The target is Veg, a small protein from Bacillota. Its binding site here is an exposed strand edge, together with the neighbouring sheet face and loops.

Target sequence: MEKNRTLASIKRDLEGHVGEKVTLRANGGRKKILVNNGVLEGVYPSIFVVRLESDTQRTVTYSYSDVLTKTVQLYFAG

Starting minibinder, 79 residues: MFKKLTLKELEKAFKIGVKTNPKYKKYSKKYLKLLRKAYKKFEKQGGTIEYGQSEDFNDNSLGSIAFELIFFLKKVLKR

Modelled complex:
């Protein structure tokens, strides 16, 4: 059984990257992929928050379900 | 395609979540007051919260998500 497919395993993986730069790839509708860079600001029981590089006053919130369903994909490579 | 998550939207999500999650019913006024206070302080400092589409903002999880945003907001307001 792969633990990587659970909400808890996704949360655990992200906990190791708090404070790191991240690239968000999200479906923008109509088969478009939207790419944004930011910093993983925090990881919480049901959600995580990314602070955007383009405007550091902007934060975006996703759930671990969003990662599980690939609504958003996170890449921690600079 | 990020949409700003306004205080009004968070309040609506919280109230829907409270209706579907009994553990938040008892303390719903307390949590809503905390959400409003923390969000307004964050907004006054220039901060914005956006979301990128989430099934977790459905009725089954809205209360805990809104509560966790309160925790996030309080941490960043003092940091």

All structures and binding outcomes here are computed, and none comes from an assay.

Initially, binder Thr48 and Glu50 pair backbones with target Gln57, Thr59 and Thr61, while the binder's third helix covers target Tyr44, Ile47 and Val49. Each round mutates the baseline, meaning the best design so far. Residues belong to the binder unless labelled as the target's.

Round 1 puts proline in place of loop residue Gln53, lysine in place of Ser64 and leucine in place of Phe71. Gln53 grazes target Tyr62, Asp66 and Thr71; on the third helix, Ser64 brushes target Ser46 and Phe71 rests on target Tyr44. Here is the call: predicted binding is about flat, so the baseline stays. Pro53 reaches target Gly28 and the other two keep their partners, suggesting little net change.

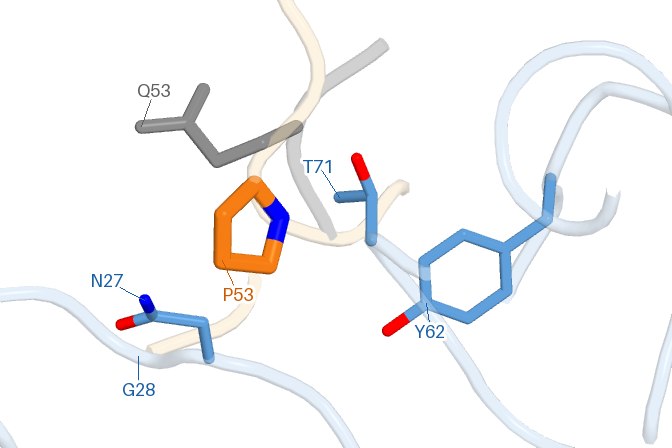
Proline in place of Gln53 near target Gly28, Tyr62 and Thr71, with the old side chain gray, the new orange and target residues blue. These views use one predicted model apiece and draw its polar contacts as dashes; the text counts only contacts that most of the models share.

Round 2 tries lysine in place of Ser64 and glutamate in place of Lys75, which skim target Ser46 and Tyr44 respectively. In this variant, the modelled bond with the target is stronger, and both mutations enter the baseline. Lys64 still only skims its partner and Glu75 has none, so contacts don't explain the gain.

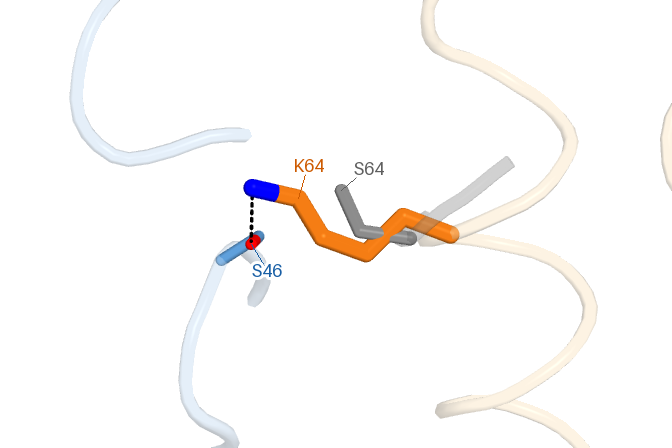
Lysine in place of Ser64, beside target Ser46.

Round 3 brings glutamine in place of Met1, tyrosine in place of Gly47 and asparagine in place of Asp56. Met1 and Gly47 graze target Leu34 and Gln57 respectively, while loop residue Asp56 hydrogen-bonds to target Ser63. With these, the binder is predicted to bind far less avidly. No reliable pose emerges, leaving the cause open.

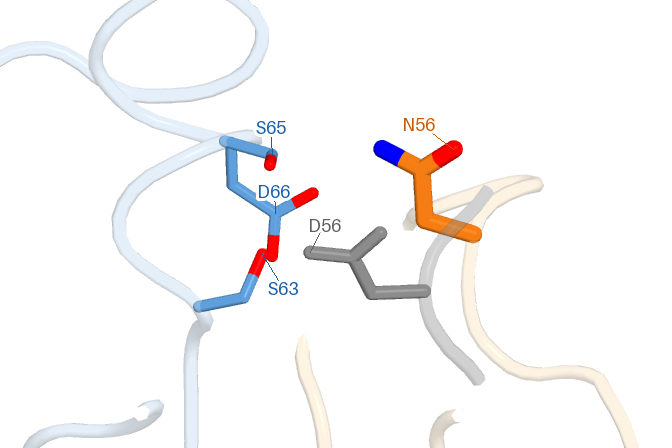
Asparagine in place of Asp56, near target Ser63, Ser65 and Asp66.

Round 4 uses glutamine in place of Ile49, leucine in place of Gln53, leucine in place of Glu68 and tyrosine in place of Phe72. Ile49 and Gln53 make only glancing contacts. On the third helix, Glu68 hydrogen-bonds to target Ser46 and Ile47, and Phe72 covers target Tyr44, Val49 and Thr59. The computed call is that binding is sharply down. The pose shifts: Gln49 bonds to target Thr59 and Thr61, but Leu68 ends up against target Tyr62 and Ser63. Leucine's side chain cannot accept hydrogen bonds, which plausibly unmoors the helix.

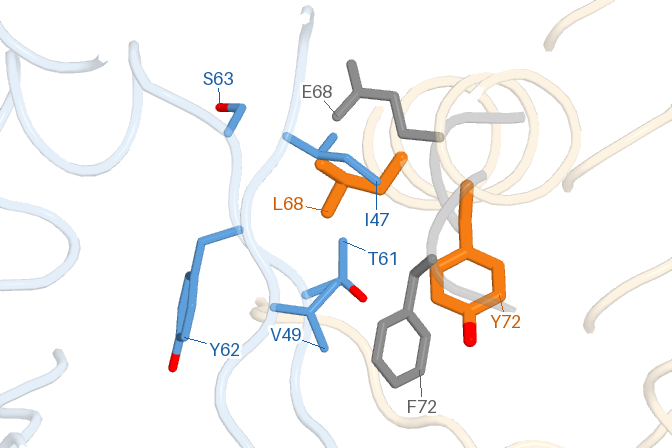
Leucine in place of Glu68 and tyrosine in place of Phe72 near target Ile47, Val49 and Tyr62, with the old binder laid onto the new pose.

Round 5 has leucine in place of Phe2, tyrosine in place of Phe42, histidine in place of Gly52 and methionine in place of Ile65. Phe2 lies against target Asn36, Leu52 and Val60, and Ile65 against target Ile47; Phe42 and Gly52 brush target Thr59 and Thr61 respectively. This variant's predicted bond is stronger, and all four carry forward. His52 extends the backbone pairing at target Thr61, nestles against target Tyr62 and Thr71, and hydrogen-bonds to target Asp66. Tyr42 bonds to target Thr59, Met65 adds target Thr61, and Leu2 meets target Tyr62. The added hydrogen bonds probably help, though no mutation is isolated.

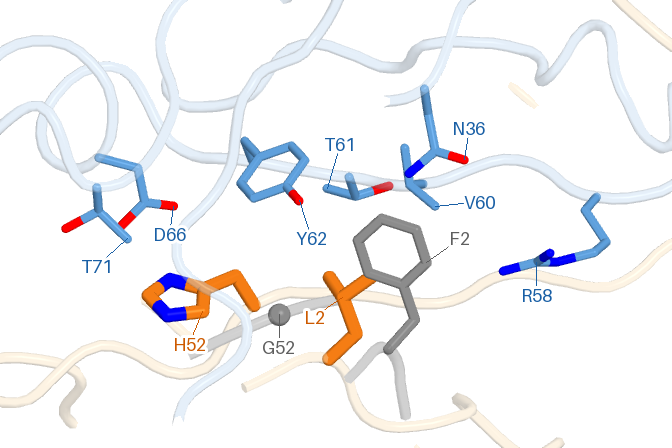
Leucine in place of Phe2 and histidine in place of Gly52, near target Thr61, Tyr62 and Asp66.

Round 6 puts phenylalanine in place of Tyr51, tryptophan in place of Val76 and histidine in place of Arg79. Tyr51 skims target Thr61, Val76 skims target Glu41 and Arg51, and Arg79 forms a salt bridge with target Glu41. On this prediction, the binder may well bind less avidly. Phe51 sits closer against target Thr61, but His79 loses the bridge, a likely cost of a mostly neutral side chain.

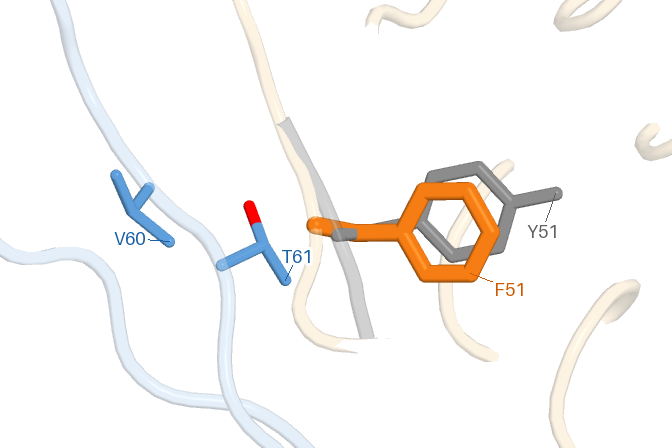
Phenylalanine in place of Tyr51, beside target Val60 and Thr61.

Round 7 tests lysine in place of Glu68, which grips the target's Ser46 loop, and alanine in place of Phe72, which covers target Tyr44 and Val49. The call: predicted binding is far down. There is no dependable pose, but lysine should suit backbone amide donors poorly, and alanine buries much less surface than a ring.

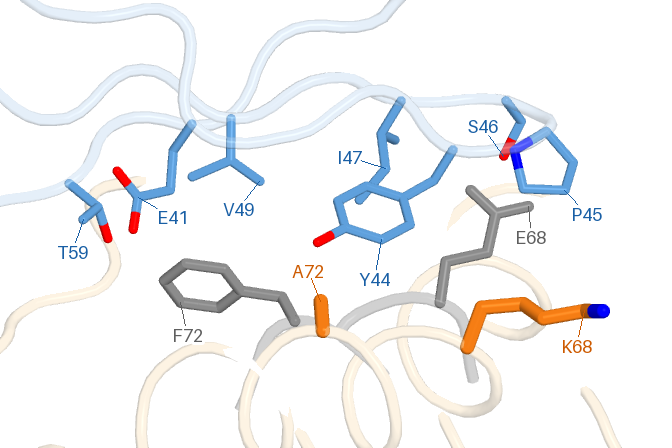
Lysine in place of Glu68 and alanine in place of Phe72, laid onto the earlier pose near target Tyr44, Ser46 and Val49.

Round 8 takes tyrosine in place of Leu2, glutamine in place of Met65 and lysine in place of Leu69. Leu2 touches target Tyr62, and the other two press on target Ile47. Here the computed bond is far weaker than the baseline's. The pose is unresolved; polar side chains around that hydrophobic isoleucine are a plausible cause.

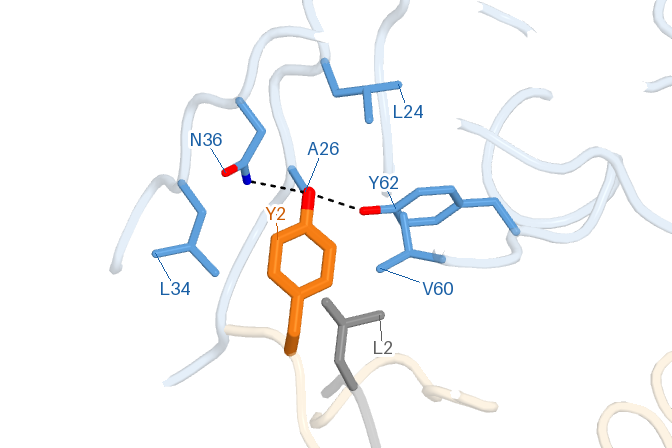
Tyrosine in place of Leu2, near target Asn36, Val60 and Tyr62.

Round 9 introduces arginine in place of Tyr51, aspartate in place of Glu68 and tyrosine in place of Phe72. The originals respectively brush target Thr61, hold the target's Ser46 loop and cover target Val49. With these, the binder is expected to bind far less avidly, and it finds no clear pose. Aspartate keeps the charge but may be too short, although the other mutations could contribute.

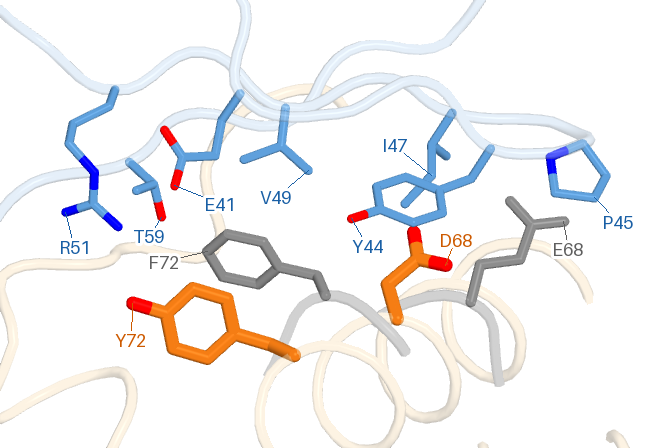
Aspartate in place of Glu68 and tyrosine in place of Phe72, laid onto the earlier pose near target Tyr44, Ile47 and Val49.

Round 10 has serine in place of Tyr42, on the second helix, and leucine in place of Phe71. Tyr42 hydrogen-bonds to target Thr59, and Phe71 leans on target Tyr44. The modelled call is that binding is steeply down. Ser42 loses contact and Leu71 only grazes its partner. Since Leu71 is tolerated in round 1, serine's short reach is the likelier cause.

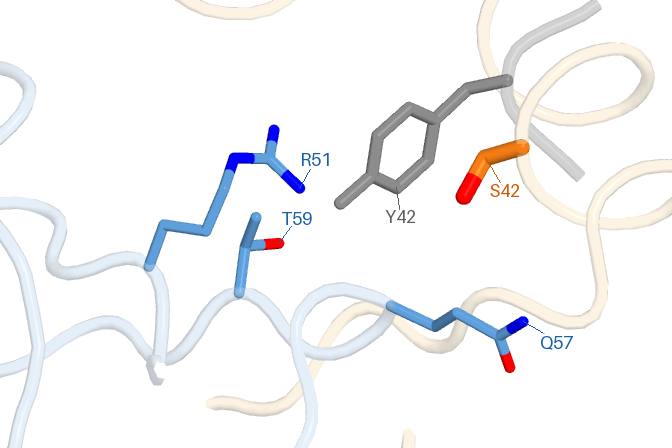
Serine in place of Tyr42, near target Arg51, Gln57 and Thr59.

Round 11 tries lysine in place of Gln45, lysine in place of His52, serine in place of Lys64 and isoleucine in place of Met65. Gln45 bonds to target Gln57 and His52 to target Thr61 and Asp66; Lys64 brushes target Ser46, and Met65 spans target Ile47 and Thr61. This variant's predicted bond is much weaker. Those hydrogen bonds vanish and Ile65 keeps only target Ile47, which together probably loosen the interface.

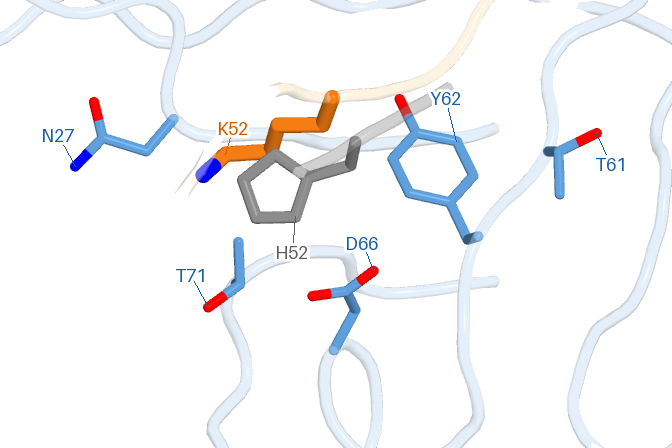
Lysine in place of His52, near target Tyr62, Asp66 and Thr71.

Round 12 puts alanine in place of Gly46, tyrosine in place of Ile49 and leucine in place of Glu68. The first two positions skim the target's edge strand, while Glu68 holds its Ser46 loop. The binder may well bind far less avidly, by this calculation. No trustworthy pose forms, and losing the glutamate's hydrogen bonds is again suspect.

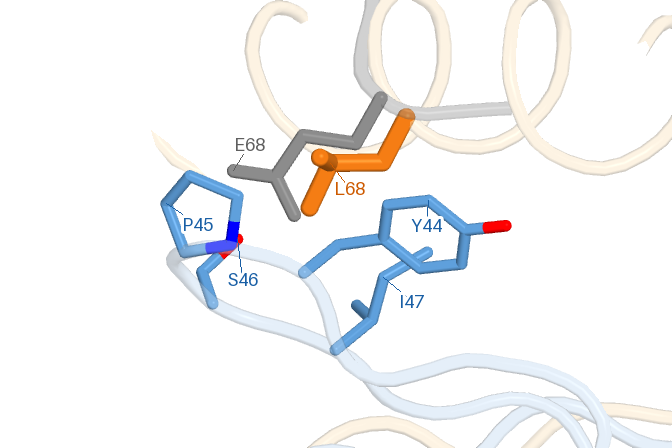
Leucine in place of Glu68, laid onto the earlier pose beside target Tyr44 through Ile47.

Round 13 uses isoleucine in place of Asn21, tyrosine in place of Gly47 and phenylalanine in place of Ile70. Only Gly47, on the pairing strand, makes contact, lightly, at target Gln57. Here is the call: predicted binding is far up, and all three join the baseline. Tyr47 lies against target Arg51 and Gln57, and Tyr42 now bonds to target Arg51, while Ile21 and Phe70 stay off the interface. The new ring plausibly fills empty space, but it is not tested alone and does not rescue round 3.

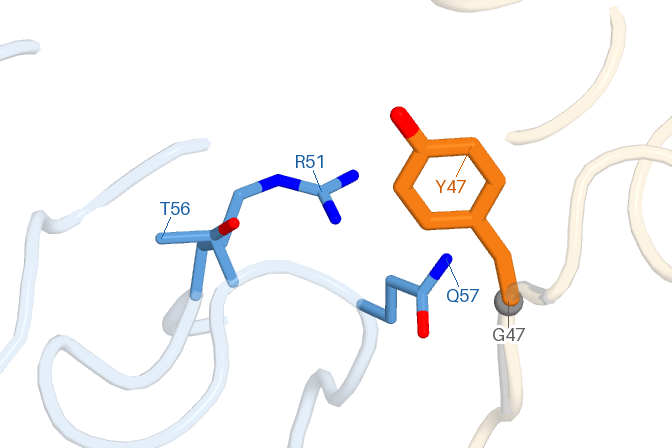
Tyrosine in place of Gly47, near target Arg51, Thr56 and Gln57.

Round 14 brings glutamate in place of Lys23, serine in place of Asn60 and valine in place of Phe67, none of which steadily touches the target. The computed bond is about as strong as in the baseline, which stays. The new residues make no lasting contact either, probably explaining the tie.

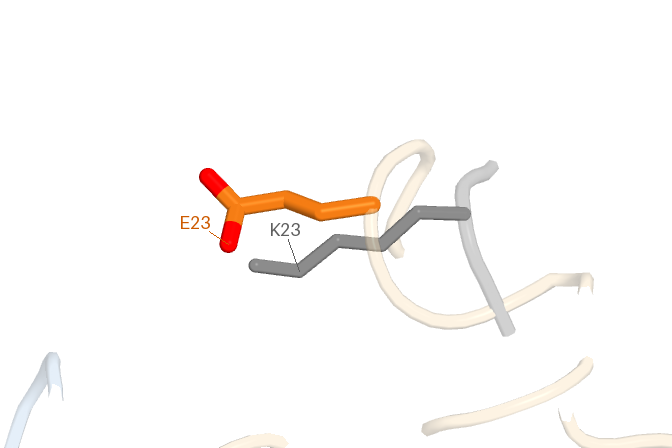
Glutamate in place of Lys23, with no target residue close enough to draw.

Round 15 tests arginine in place of Thr48, valine in place of Ile49 and isoleucine in place of Val76. Thr48 pairs with target Gln57 and Thr59; the others touch only lightly. With these, the binder is predicted to bind less avidly. Arg48 keeps the pairing and forms a salt bridge with target Asp55, but repulsion from nearby target Arg58 may outweigh that.

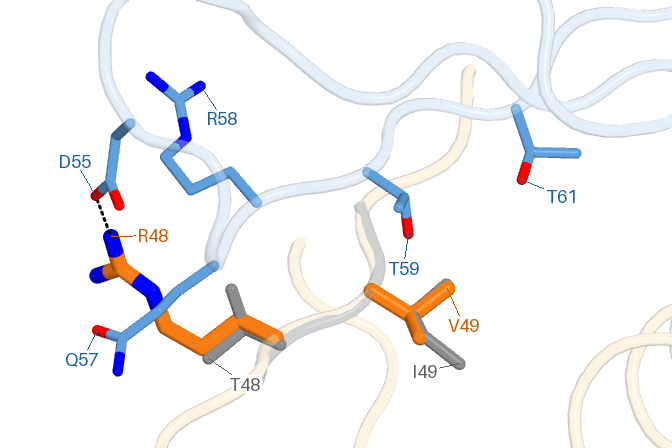
Arginine in place of Thr48 and valine in place of Ile49, near target Asp55, Arg58 and Thr59.

Round 16 has asparagine in place of Tyr47, glutamine in place of Tyr51 and leucine in place of His52, strand residues whose partners include target Arg51, Thr61 and Asp66 respectively. The predicted call is that binding is heavily down. The pose is uncertain, but removing three rings likely strips packing from the paired strand.

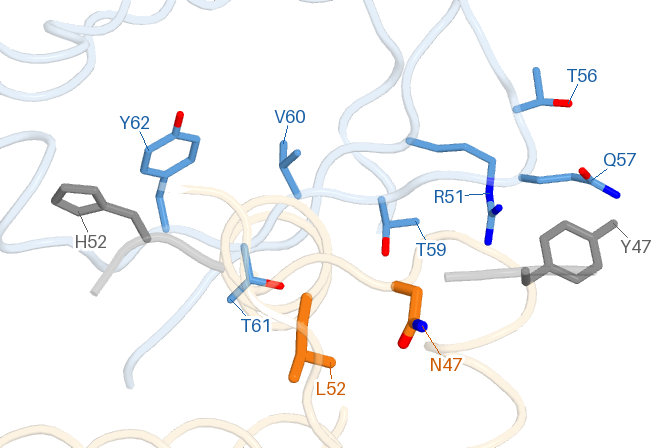
Leucine in place of His52 and asparagine in place of Tyr47, laid onto the earlier pose near target Arg51, Gln57 and Tyr62.

Round 17 takes tyrosine in place of Leu2, leucine in place of Glu68 and threonine in place of Val76. Leu2 rests on target Val60 and Tyr62, Glu68 holds the target's Ser46 loop, and Val76 grazes target Glu41 and Arg51. This variant's modelled bond is far weaker, with no settled pose. Losing Glu68 may be enough, though Tyr2 also features in round 8.

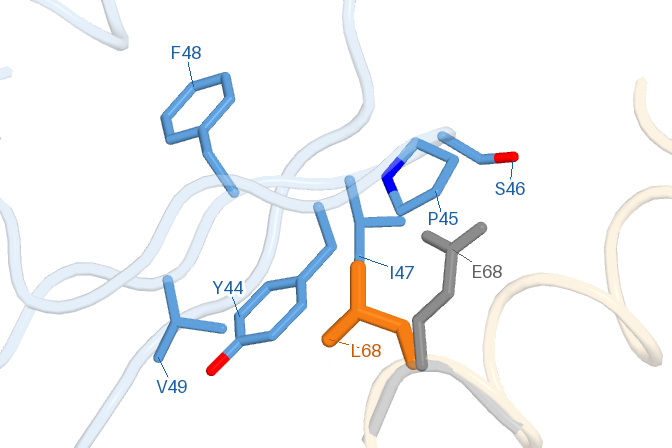
Leucine in place of Glu68, laid onto the earlier pose beside target Tyr44 through Val49.

Round 18 puts leucine in place of Ser54, glycine in place of Glu68, alanine in place of Leu69 and glycine in place of Glu75. Ser54 brushes target Asp66, Glu68 and Leu69 share target Ile47, and Glu75 has no steady partner. The binder is expected to bind far less avidly, and cannot be placed reliably. Besides removing contacts, these mutations may destabilize the helix, as glycines often do.

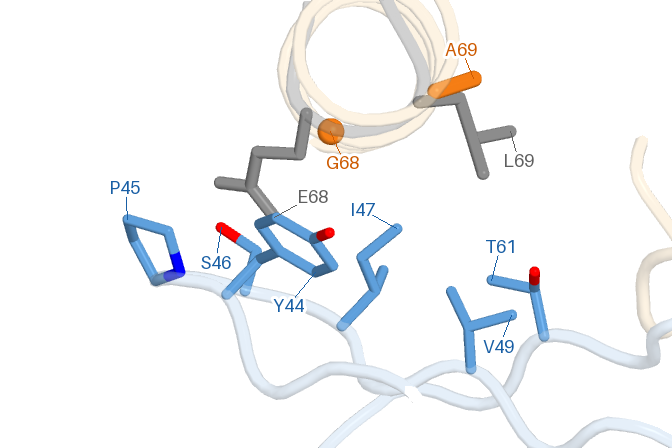
Glycine in place of Glu68 and alanine in place of Leu69, laid onto the earlier pose near target Ser46 and Ile47.

Round 19 tries aspartate in place of Glu9, glutamine in place of His52, valine in place of Phe67 and histidine in place of Phe72. Glu9 and Phe67 lie off the interface, His52 bonds to target Asp66, and Phe72 covers target Glu41, Tyr44 and Val49. The call: computed binding is far down. The pose shifts, Gln52 keeps its backbone pairing but loses the bond to target Asp66, and His72 hydrogen-bonds to target Glu41 and Tyr44. That lost bond and a more polar ring over target Val49 may both hurt.

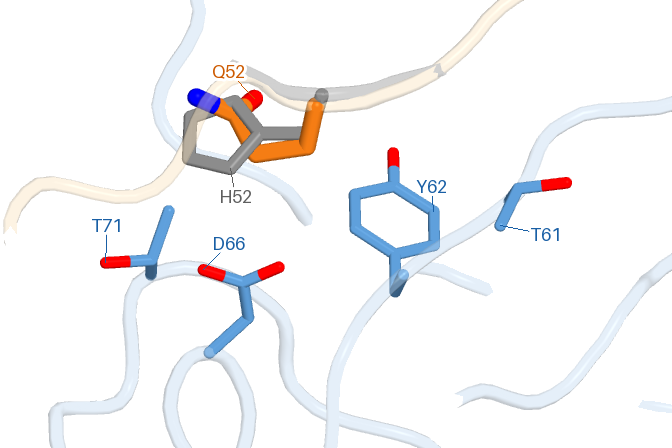
Glutamine in place of His52, near target Thr61, Tyr62, Asp66 and Thr71.

The best design is the round 13 baseline, which combines the mutations of rounds 2, 5 and 13 and is predicted to bind far better than the start.

Its sequence: MLKKLTLKELEKAFKIGVKTIPKYKKYSKKYLKLLRKAYKKYEKQGYTIEYHQSEDFNDNSLGKMAFELFFFLKEVLKR

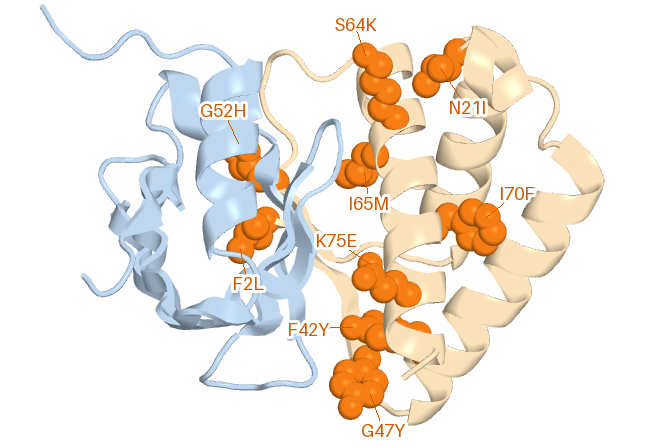
The final complex, target pale blue and binder pale orange, with side chains that differ from the start as orange spheres.

The predictions favor a binder whose Thr48, Glu50 and His52 pair backbones with the target's edge strand, with Glu50 bridging to target Arg58 and His52 bonding to target Asp66. They also favor tyrosines at 42 and 47 around target Arg51, and arginine at 79 facing target Glu41. On the third helix, they favor glutamate at 68 for the target's Ser46 loop, hydrophobic residues at 65 and 69 over target Ile47, and phenylalanine at 72 over target Tyr44 and Val49.

Because mutations come in groups, individual roles remain inferences. Still, every variant replacing His52, Glu68, Leu69 or Phe72 is predicted to bind far worse, even with conservative substitutes. The predictions also argue against shrinking Tyr42, putting polar side chains over target Ile47, and placing positive charge beside target Arg58.